# A helical minibinder against UPF0102 protein F2658_03100

## The starting design and how it sat

The starting design was an 83-residue minibinder that laid its second and third helices against UPF0102 protein F2658_03100, from Actinomycetota. Nothing was measured: every structure and every effect on binding described here was computed.

Target sequence: MVTKIELGKNGESLIADYLIKKGYEILARNWRIKGGEIDLIALAPNGVIVFVEVKSRSSQAFGHPLEAITPEKQSRLIRLSLAWLLENKKWNHPYRIDCAAVLMSSPPEIDYRAGVI

Starting binder sequence: SLKEYEEKKQLAEKLLNEMREVLERMRKRGYATEEDSMEIAALMQGIVSALQWLEANGYVELASKLAEELRKVYREIYEEFLQ

The predicted pose of the binder on its target:
């Protein structure tokens, strides 16, 4: 019997489920503003607002992309996170930027890195 | 304290003005650079830090007003250059 691959789930949905199981509340998915997009926004159990960049891959070729966030990528993530805080009047909350890599294997493998910026 | 309030207000206003200056430099040049983007991120972080202090110390209306000014400036930058 062929093992069923989890069709229909994308990497962002897997990360959202992962966070929910750890007690996070998902505040937004695929939030857009002119200037960019944030994949996931969540509220941690300790009250920190968490902005998550999700990368999904079908192979091991992605290596360790989280260790090489370019200054341009970092500044973009910071600007978008701050924009969300301002648009939602949440600047009085501490925040964190996380990155998650998902290998879409069977079963999927998650590499979640907190506080990458 | 009133002195610390004035310092935070003046800092936020100064950093907002610096963001407007970055926008004017980008307009004159016709494009944004990586250094512009990094400068904007740092300025926004500084302004938000000041807003956090103001709100924590009861200056909610000023924090809201400055936040709206910040929102207007970064939206102009994002719409024209940072897409």
């Amino acid at each position: 019997m062929v093992t069923k691959i989890e069709l229909g789930k994308n990497g962002e949905s897997l990360i959202a489920d992962y966070l929910i199981k750890k007690g996070y509340e998902i505040l937004a998915r695929n939030w857009r503003i002119k200037g960019g997009e944030i994949d996931l926004i969540a509220l941690a159990p300790n009250g920190v607002i968490v902005f998550v960049e999700v990368k999904s891959r079908s192979s091991q070729a992605f290596g360790h992309p989280l260790e090489a966030i370019t200054p341009e990528k970092q500044s973009r993530l910071i600007r978008l996170s701050l924009a969300w805080l301002l648009e939602n009047k949440k600047w009085n909350h501490p925040y964190r930027i996380d990155c998650a890599a998902v290998l879409m294997s069977s079963p999927p493998e998650i590499d979640y890195r907190a506080g990458v910026i | 304290s009133l002195k610390e309030y004035e310092e935070k207000k003046q800092l936020a206003e100064k950093l907002l003005n610096e963001m407007r200056e970055v926008l004017e430099r980008m307009r004159k040049r016709g494009y944004a650079t990586e250094e512009d983007s990094m400068e904007i991120a740092a300025l926004m972080q500084g302004i938000v830090s000041a807003l956090q202090w103001l709100e924590a110390n009861g200056y909610v209306e000023l924090a809201s007003k400055l936040a709206e000014e910040l929102r207007k400036v970064y939206r102009e930058i994002y719409e024209e250059f940072l897409q």

The binder's helix 2 ran along a target helix. Near its beginning, binder E34 lay close to the like-charged target E72, M38 rested on target P71, and S37 hydrogen-bonded to target S75 and R79. Binder I40, A41, M44, Q45 and V48 then covered a stretch formed by target S75, I78, R79, L82 and L86. At the far end, binder L51, Q52 and E55 met the target loop carrying W91 and N92.

Helix 3 ran back alongside. Binder A67 touched target W91, L70 and Y74 lay against target L86, and R71 and R75 formed salt bridges with target E87. Binder Y78, E79 and L82 finished the interface around target K34 and R79. This design was the first running best.

## Trial 1: Q45E

Introducing Q45E in binder helix 2 was predicted to lower binding sharply. The glutamine had rested against target I78 and L82, whereas glutamate kept only I78. Elsewhere, binder V48, Q52 and Y78 lost their packing against target L86, W91 and R79, respectively. The two side chains are almost the same shape, so the likely cost was the charge: a carboxylate is hard to strip of water beside nonpolar groups. The mutation was dropped.

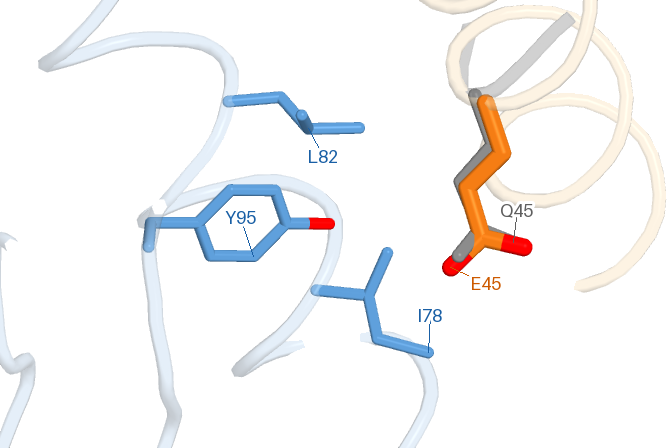
Q45E beside target I78, L82 and Y95, with the old side chain in gray, the new one in orange and target residues in blue. Here and below, any dashes link polar atoms that lie close in one sampled model; the text follows the consensus of the predictions, so the two can differ.

## Trial 2: Q52M

The Q52M variant's predicted affinity fell steeply. In helix 2, the binder's glutamine had lain against target W91 and hydrogen-bonded to its backbone. The variant could not be placed reliably on the target, so its contacts were unknown. Methionine has a similar reach but no amide, which made the loss of that hydrogen bond a plausible cause. Q52 stayed.

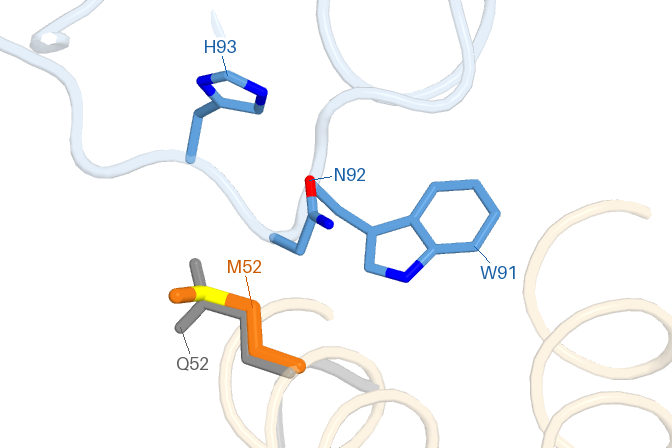
Q52M laid onto the earlier design's pose, with target W91, N92 and H93.

## Trial 3: I40Y

The I40Y variant was modelled as a far weaker binder than the running best. Binder I40, in helix 2, had leaned on target R79, and with tyrosine no dependable arrangement of the complex emerged. The larger ring may not have fitted beside the arginine, although there were no contacts to confirm this. Isoleucine was retained.

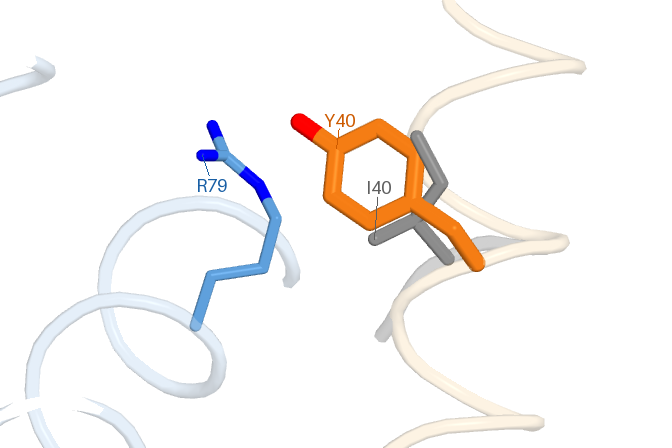
I40Y superimposed on the earlier design's pose, next to target R79.

## Trial 4: M38E

Introducing M38E gave a large decline in computed binding. The methionine had met target P71 from the early part of helix 2, while the variant's position on the target was uncertain. One possible reason was electrostatic, since the mutation added an acid to a region where binder E34 already faced target E72. The starting design remained the running best.

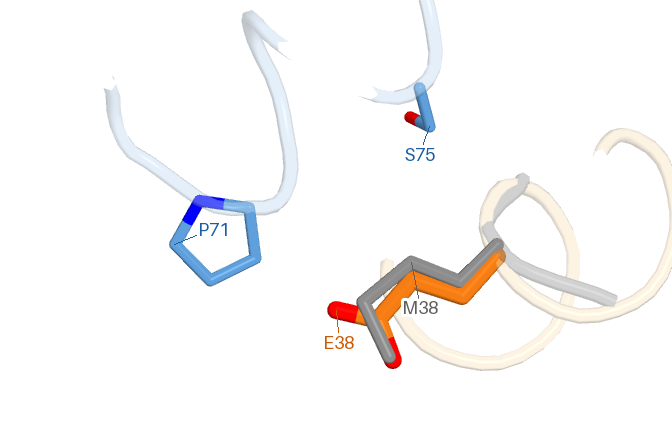
M38E laid onto the earlier design's pose, with target P71 and S75.

## Trial 5: L70F

With L70F, the binder was predicted to bind more weakly than the running best. Both leucine and phenylalanine reached from helix 3 to target L86, so the contacts did not explain the decline. A rigid aromatic ring may simply have been too bulky for the space. The mutation was not kept.

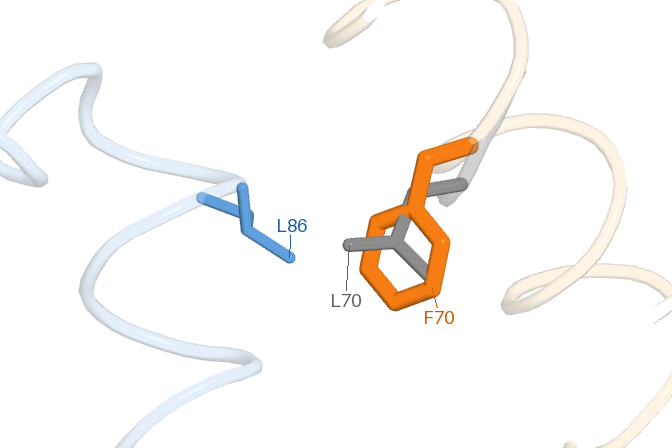
L70F beside target L86.

## Trial 6: E55H

Once E55H was in place, the binder was expected to hold the target more tightly. Near the end of helix 2, the glutamate had hydrogen-bonded to target W91 and touched N92. Histidine lay against both and made its hydrogen bond to N92. Its ring offers a flat surface as well as polar nitrogens, which plausibly suited a tryptophan next to an asparagine.

The surrounding interface shifted too. Binder Q52 gained a hydrogen bond to the backbone of target H93, A63 reached target W91, and E79 gained a backbone hydrogen bond with target K34. In exchange, binder V48 and Q52 stopped packing against target L86 and W91, respectively, and Y78 lost its bond to the backbone of target R79. The E55H variant became the running best.

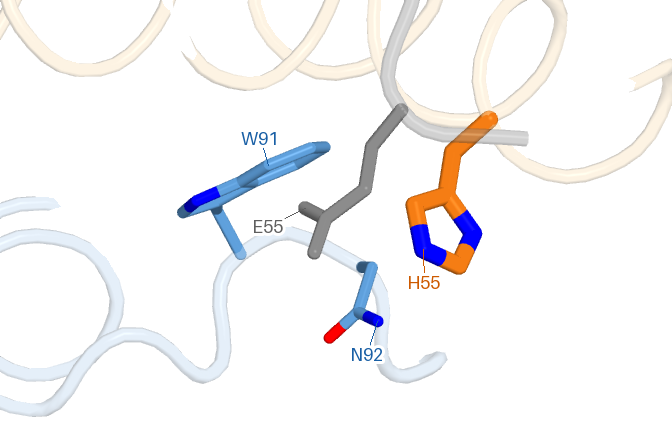
E55H with target W91 and N92.

## Trial 7: Q52I

Introducing Q52I lowered predicted binding greatly. In the running best, this helix 2 glutamine hydrogen-bonded to the target backbone at W91 and H93, whereas isoleucine merely rested against target N92. Taken with Q52M, this suggested that the position needed a polar group able to pair with the loop's backbone, which neither a flexible nor a branched nonpolar side chain could supply. Q52 was kept.

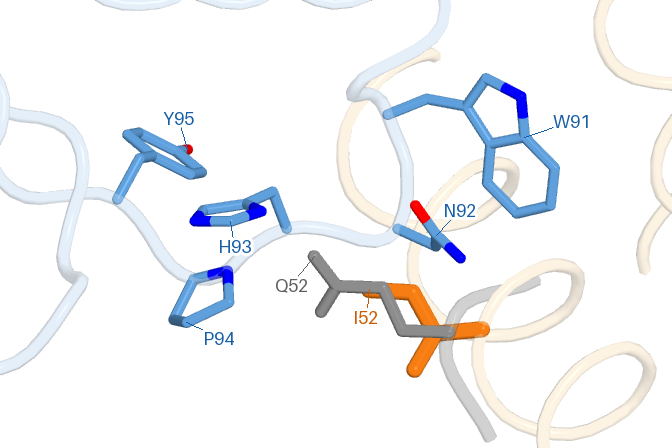
Q52I among target W91, N92, H93, P94 and Y95.

## Trial 8: M38V

The M38V variant's computed affinity was essentially maintained. In the running best, binder M38 only grazed target P71 and S75, and valine grazed S75 alone. Binder Y78 also lost contact with target K34. Since a small nonpolar residue was tolerated, the earlier M38E result probably reflected the added charge more than the missing methionine, although the two were tried in different backgrounds. M38V was not carried forward.

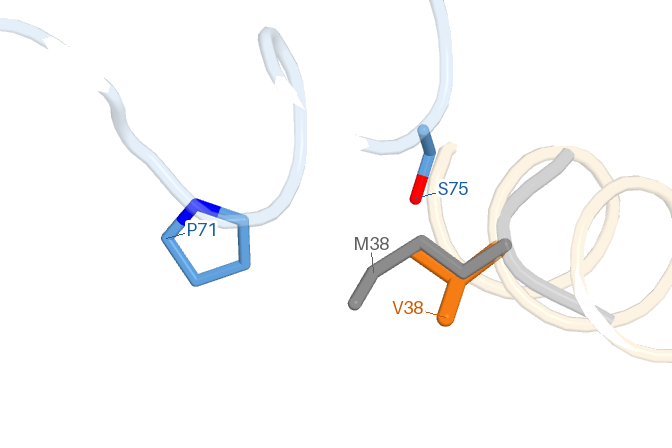
M38V near target P71 and S75.

## Trial 9: L82F

The binder's L82F variant was predicted to bind much like the running best. From the binder's terminal loop, either side chain lay against target R79. Binder Y78 regained its packing and backbone hydrogen bond with that arginine, but Y78 and E79 gave up interactions with target K34. These gains and losses may have cancelled, and leucine stayed.

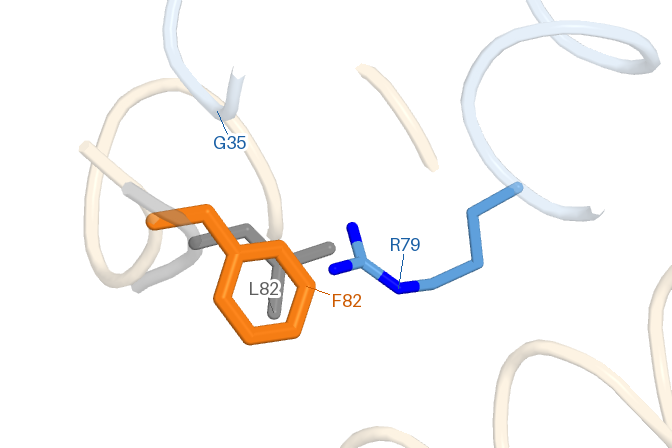
Binder L82F with target G35 and R79.

## Trial 10: L70A

Introducing L70A brought no real shift in modelled binding. Alanine still reached target L86 from helix 3. Binder M44 picked up a contact with target R79, and E79 lost its backbone hydrogen bond with target K34. Read alongside L70F, this suggested that the site tolerated shrinking better than enlargement. The running best was unchanged.

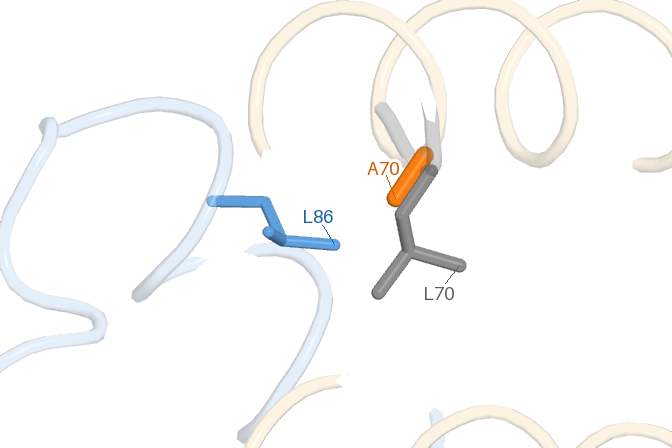
L70A beside target L86.

## Trial 11: L51V

With L51V, the binder was predicted to bind about as strongly as the running best. The shorter valine in helix 2 preserved the contact with target W91, although the backbone hydrogen bond between binder E79 and target K34 disappeared. Either aliphatic side chain seemed an adequate partner for the tryptophan ring. The mutation was set aside.

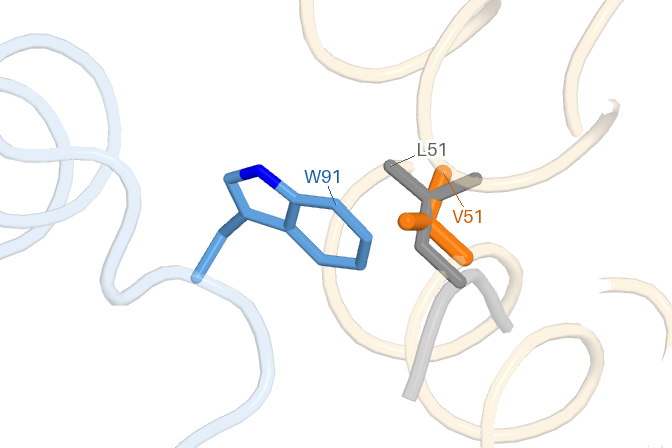
L51V beside target W91.

## Trial 12: L82I

Once its terminal loop carried L82I, the binder was expected to bind much as before. Leucine had rested on target R79, while isoleucine only brushed target K34, G35 and R79. Loosening this contact had little apparent cost, as often happens at the edge of an interface. Leucine was retained.

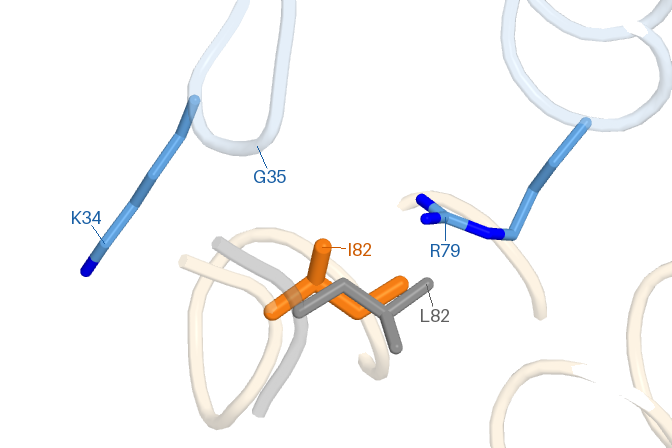
Binder L82I near target K34, G35 and R79.

## Trial 13: R71K

Introducing R71K left predicted binding intact. In the running best, this helix 3 arginine lay against target L86 and E87, and lysine did the same. Both have a long aliphatic stem and a positive tip, a reasonable match for a leucine beside a glutamate. The binder kept its arginine.

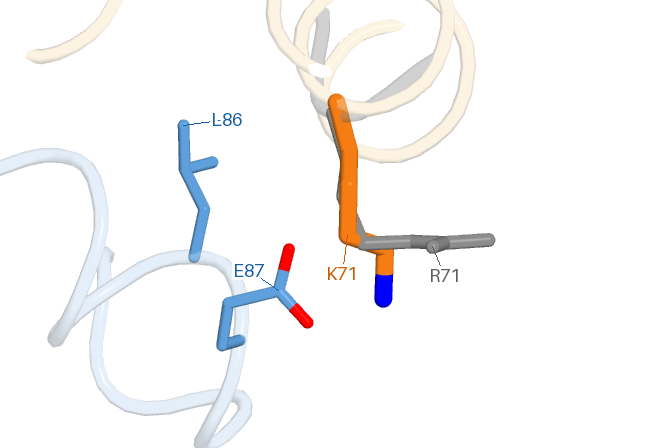
R71K with target L86 and E87.

## Trial 14: S64L

The S64L variant's modelled affinity stayed about level. Binder S64, in helix 3, was at the very fringe of target W91, and leucine made no firmer contact. Added nonpolar surface generally helps only when it is buried against a partner, which apparently did not happen here. The mutation was not adopted.

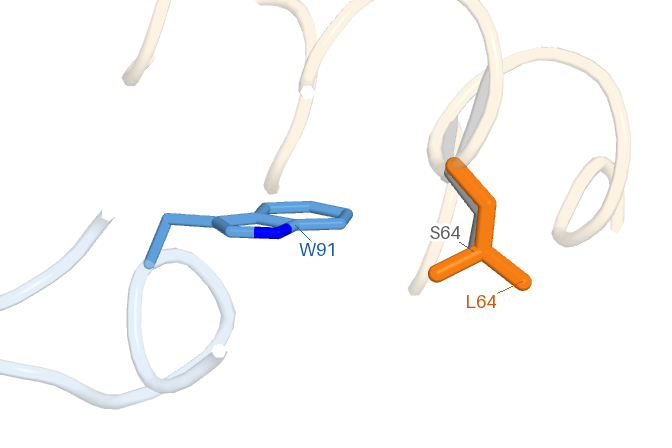
S64L near target W91.

## Trial 15: E79Q

The E79Q variant was little different from the running best in computed binding. Late in helix 3, binder E79 had a backbone hydrogen bond with target K34, whereas glutamine made only glancing contact with that lysine. Neither the bond nor the negative charge appeared essential. The running best still carried E55H alone.

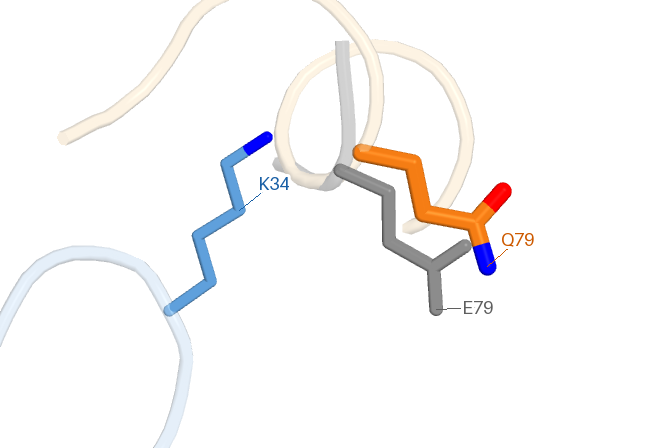
E79Q beside target K34.

## Trial 16: S37L

Introducing S37L gave an improvement in predicted binding. This helix 2 serine had hydrogen-bonded to target S75 and R79 in the starting design, but in the running best it scarcely reached R79. Leucine settled against that arginine and made a backbone hydrogen bond with target S75. Meanwhile, binder L82 moved from target R79 to G35.

An arginine has a hydrocarbon stem beneath its charged tip, and covering that surface with leucine may have been worth more than a poorly engaged hydroxyl. S37L joined E55H in the running best.

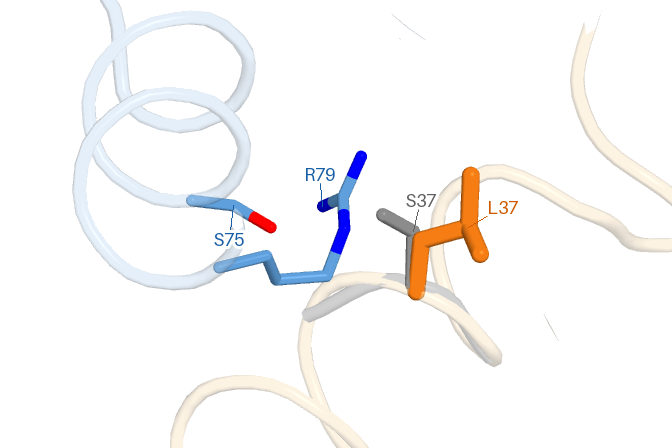
S37L with target S75 and R79.

## Trial 17: L82E

Once L82E was added to its terminal loop, the binder was predicted to bind about as before. Glutamate kept the leucine's contact with target G35 and added a salt bridge to target R79. An ion pair at the rim competes with water, which may explain why the new interaction brought no clear gain. The mutation was not carried forward.

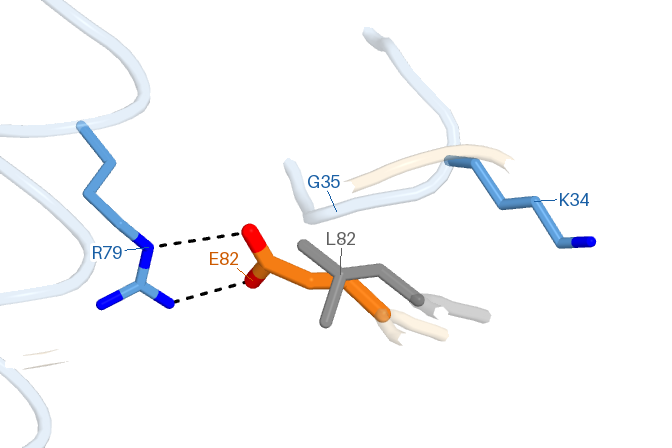
Binder L82E with target K34, G35 and R79.

## The final design: S37L and E55H

The best design overall combined S37L and E55H. It ranked far above the start in predicted binding, and its interface was modelled with confidence.

Final binder sequence: SLKEYEEKKQLAEKLLNEMREVLERMRKRGYATEEDLMEIAALMQGIVSALQWLHANGYVELASKLAEELRKVYREIYEEFLQ

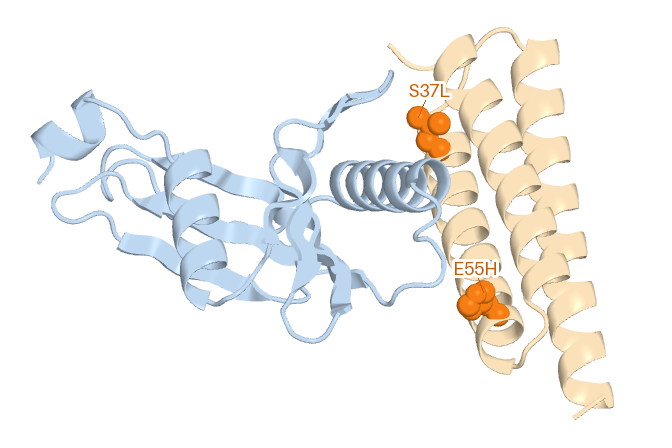
The whole final complex, with the target in pale blue, the binder in pale orange and the side chains changed by S37L and E55H as orange spheres.

## What this target wants from a binder

The predictions favored close polar and nonpolar pairing with the target loop from W91 to H93. That meant glutamine at binder position 52 to hydrogen-bond with the backbone, histidine at 55 against target W91 and N92, and leucine or valine at 51. Along the target helix, they favored leucine at binder 37, isoleucine over tyrosine at 40, and neutral glutamine at 45 beside target I78. Binder A41, M44, V48 and Y74 also covered this helix, but they were never varied.

The changes to avoid, by these predictions, were glutamate at binder 38 or 45, a nonpolar replacement at 52, and a bulky aromatic ring at 40 or 70. The substitutions tried at binder 64, 71, 79 and 82 made little computed difference, even when they added a salt bridge. The predicted gains came near the two ends of helix 2, from side chains that lay against target R79 and the W91 loop.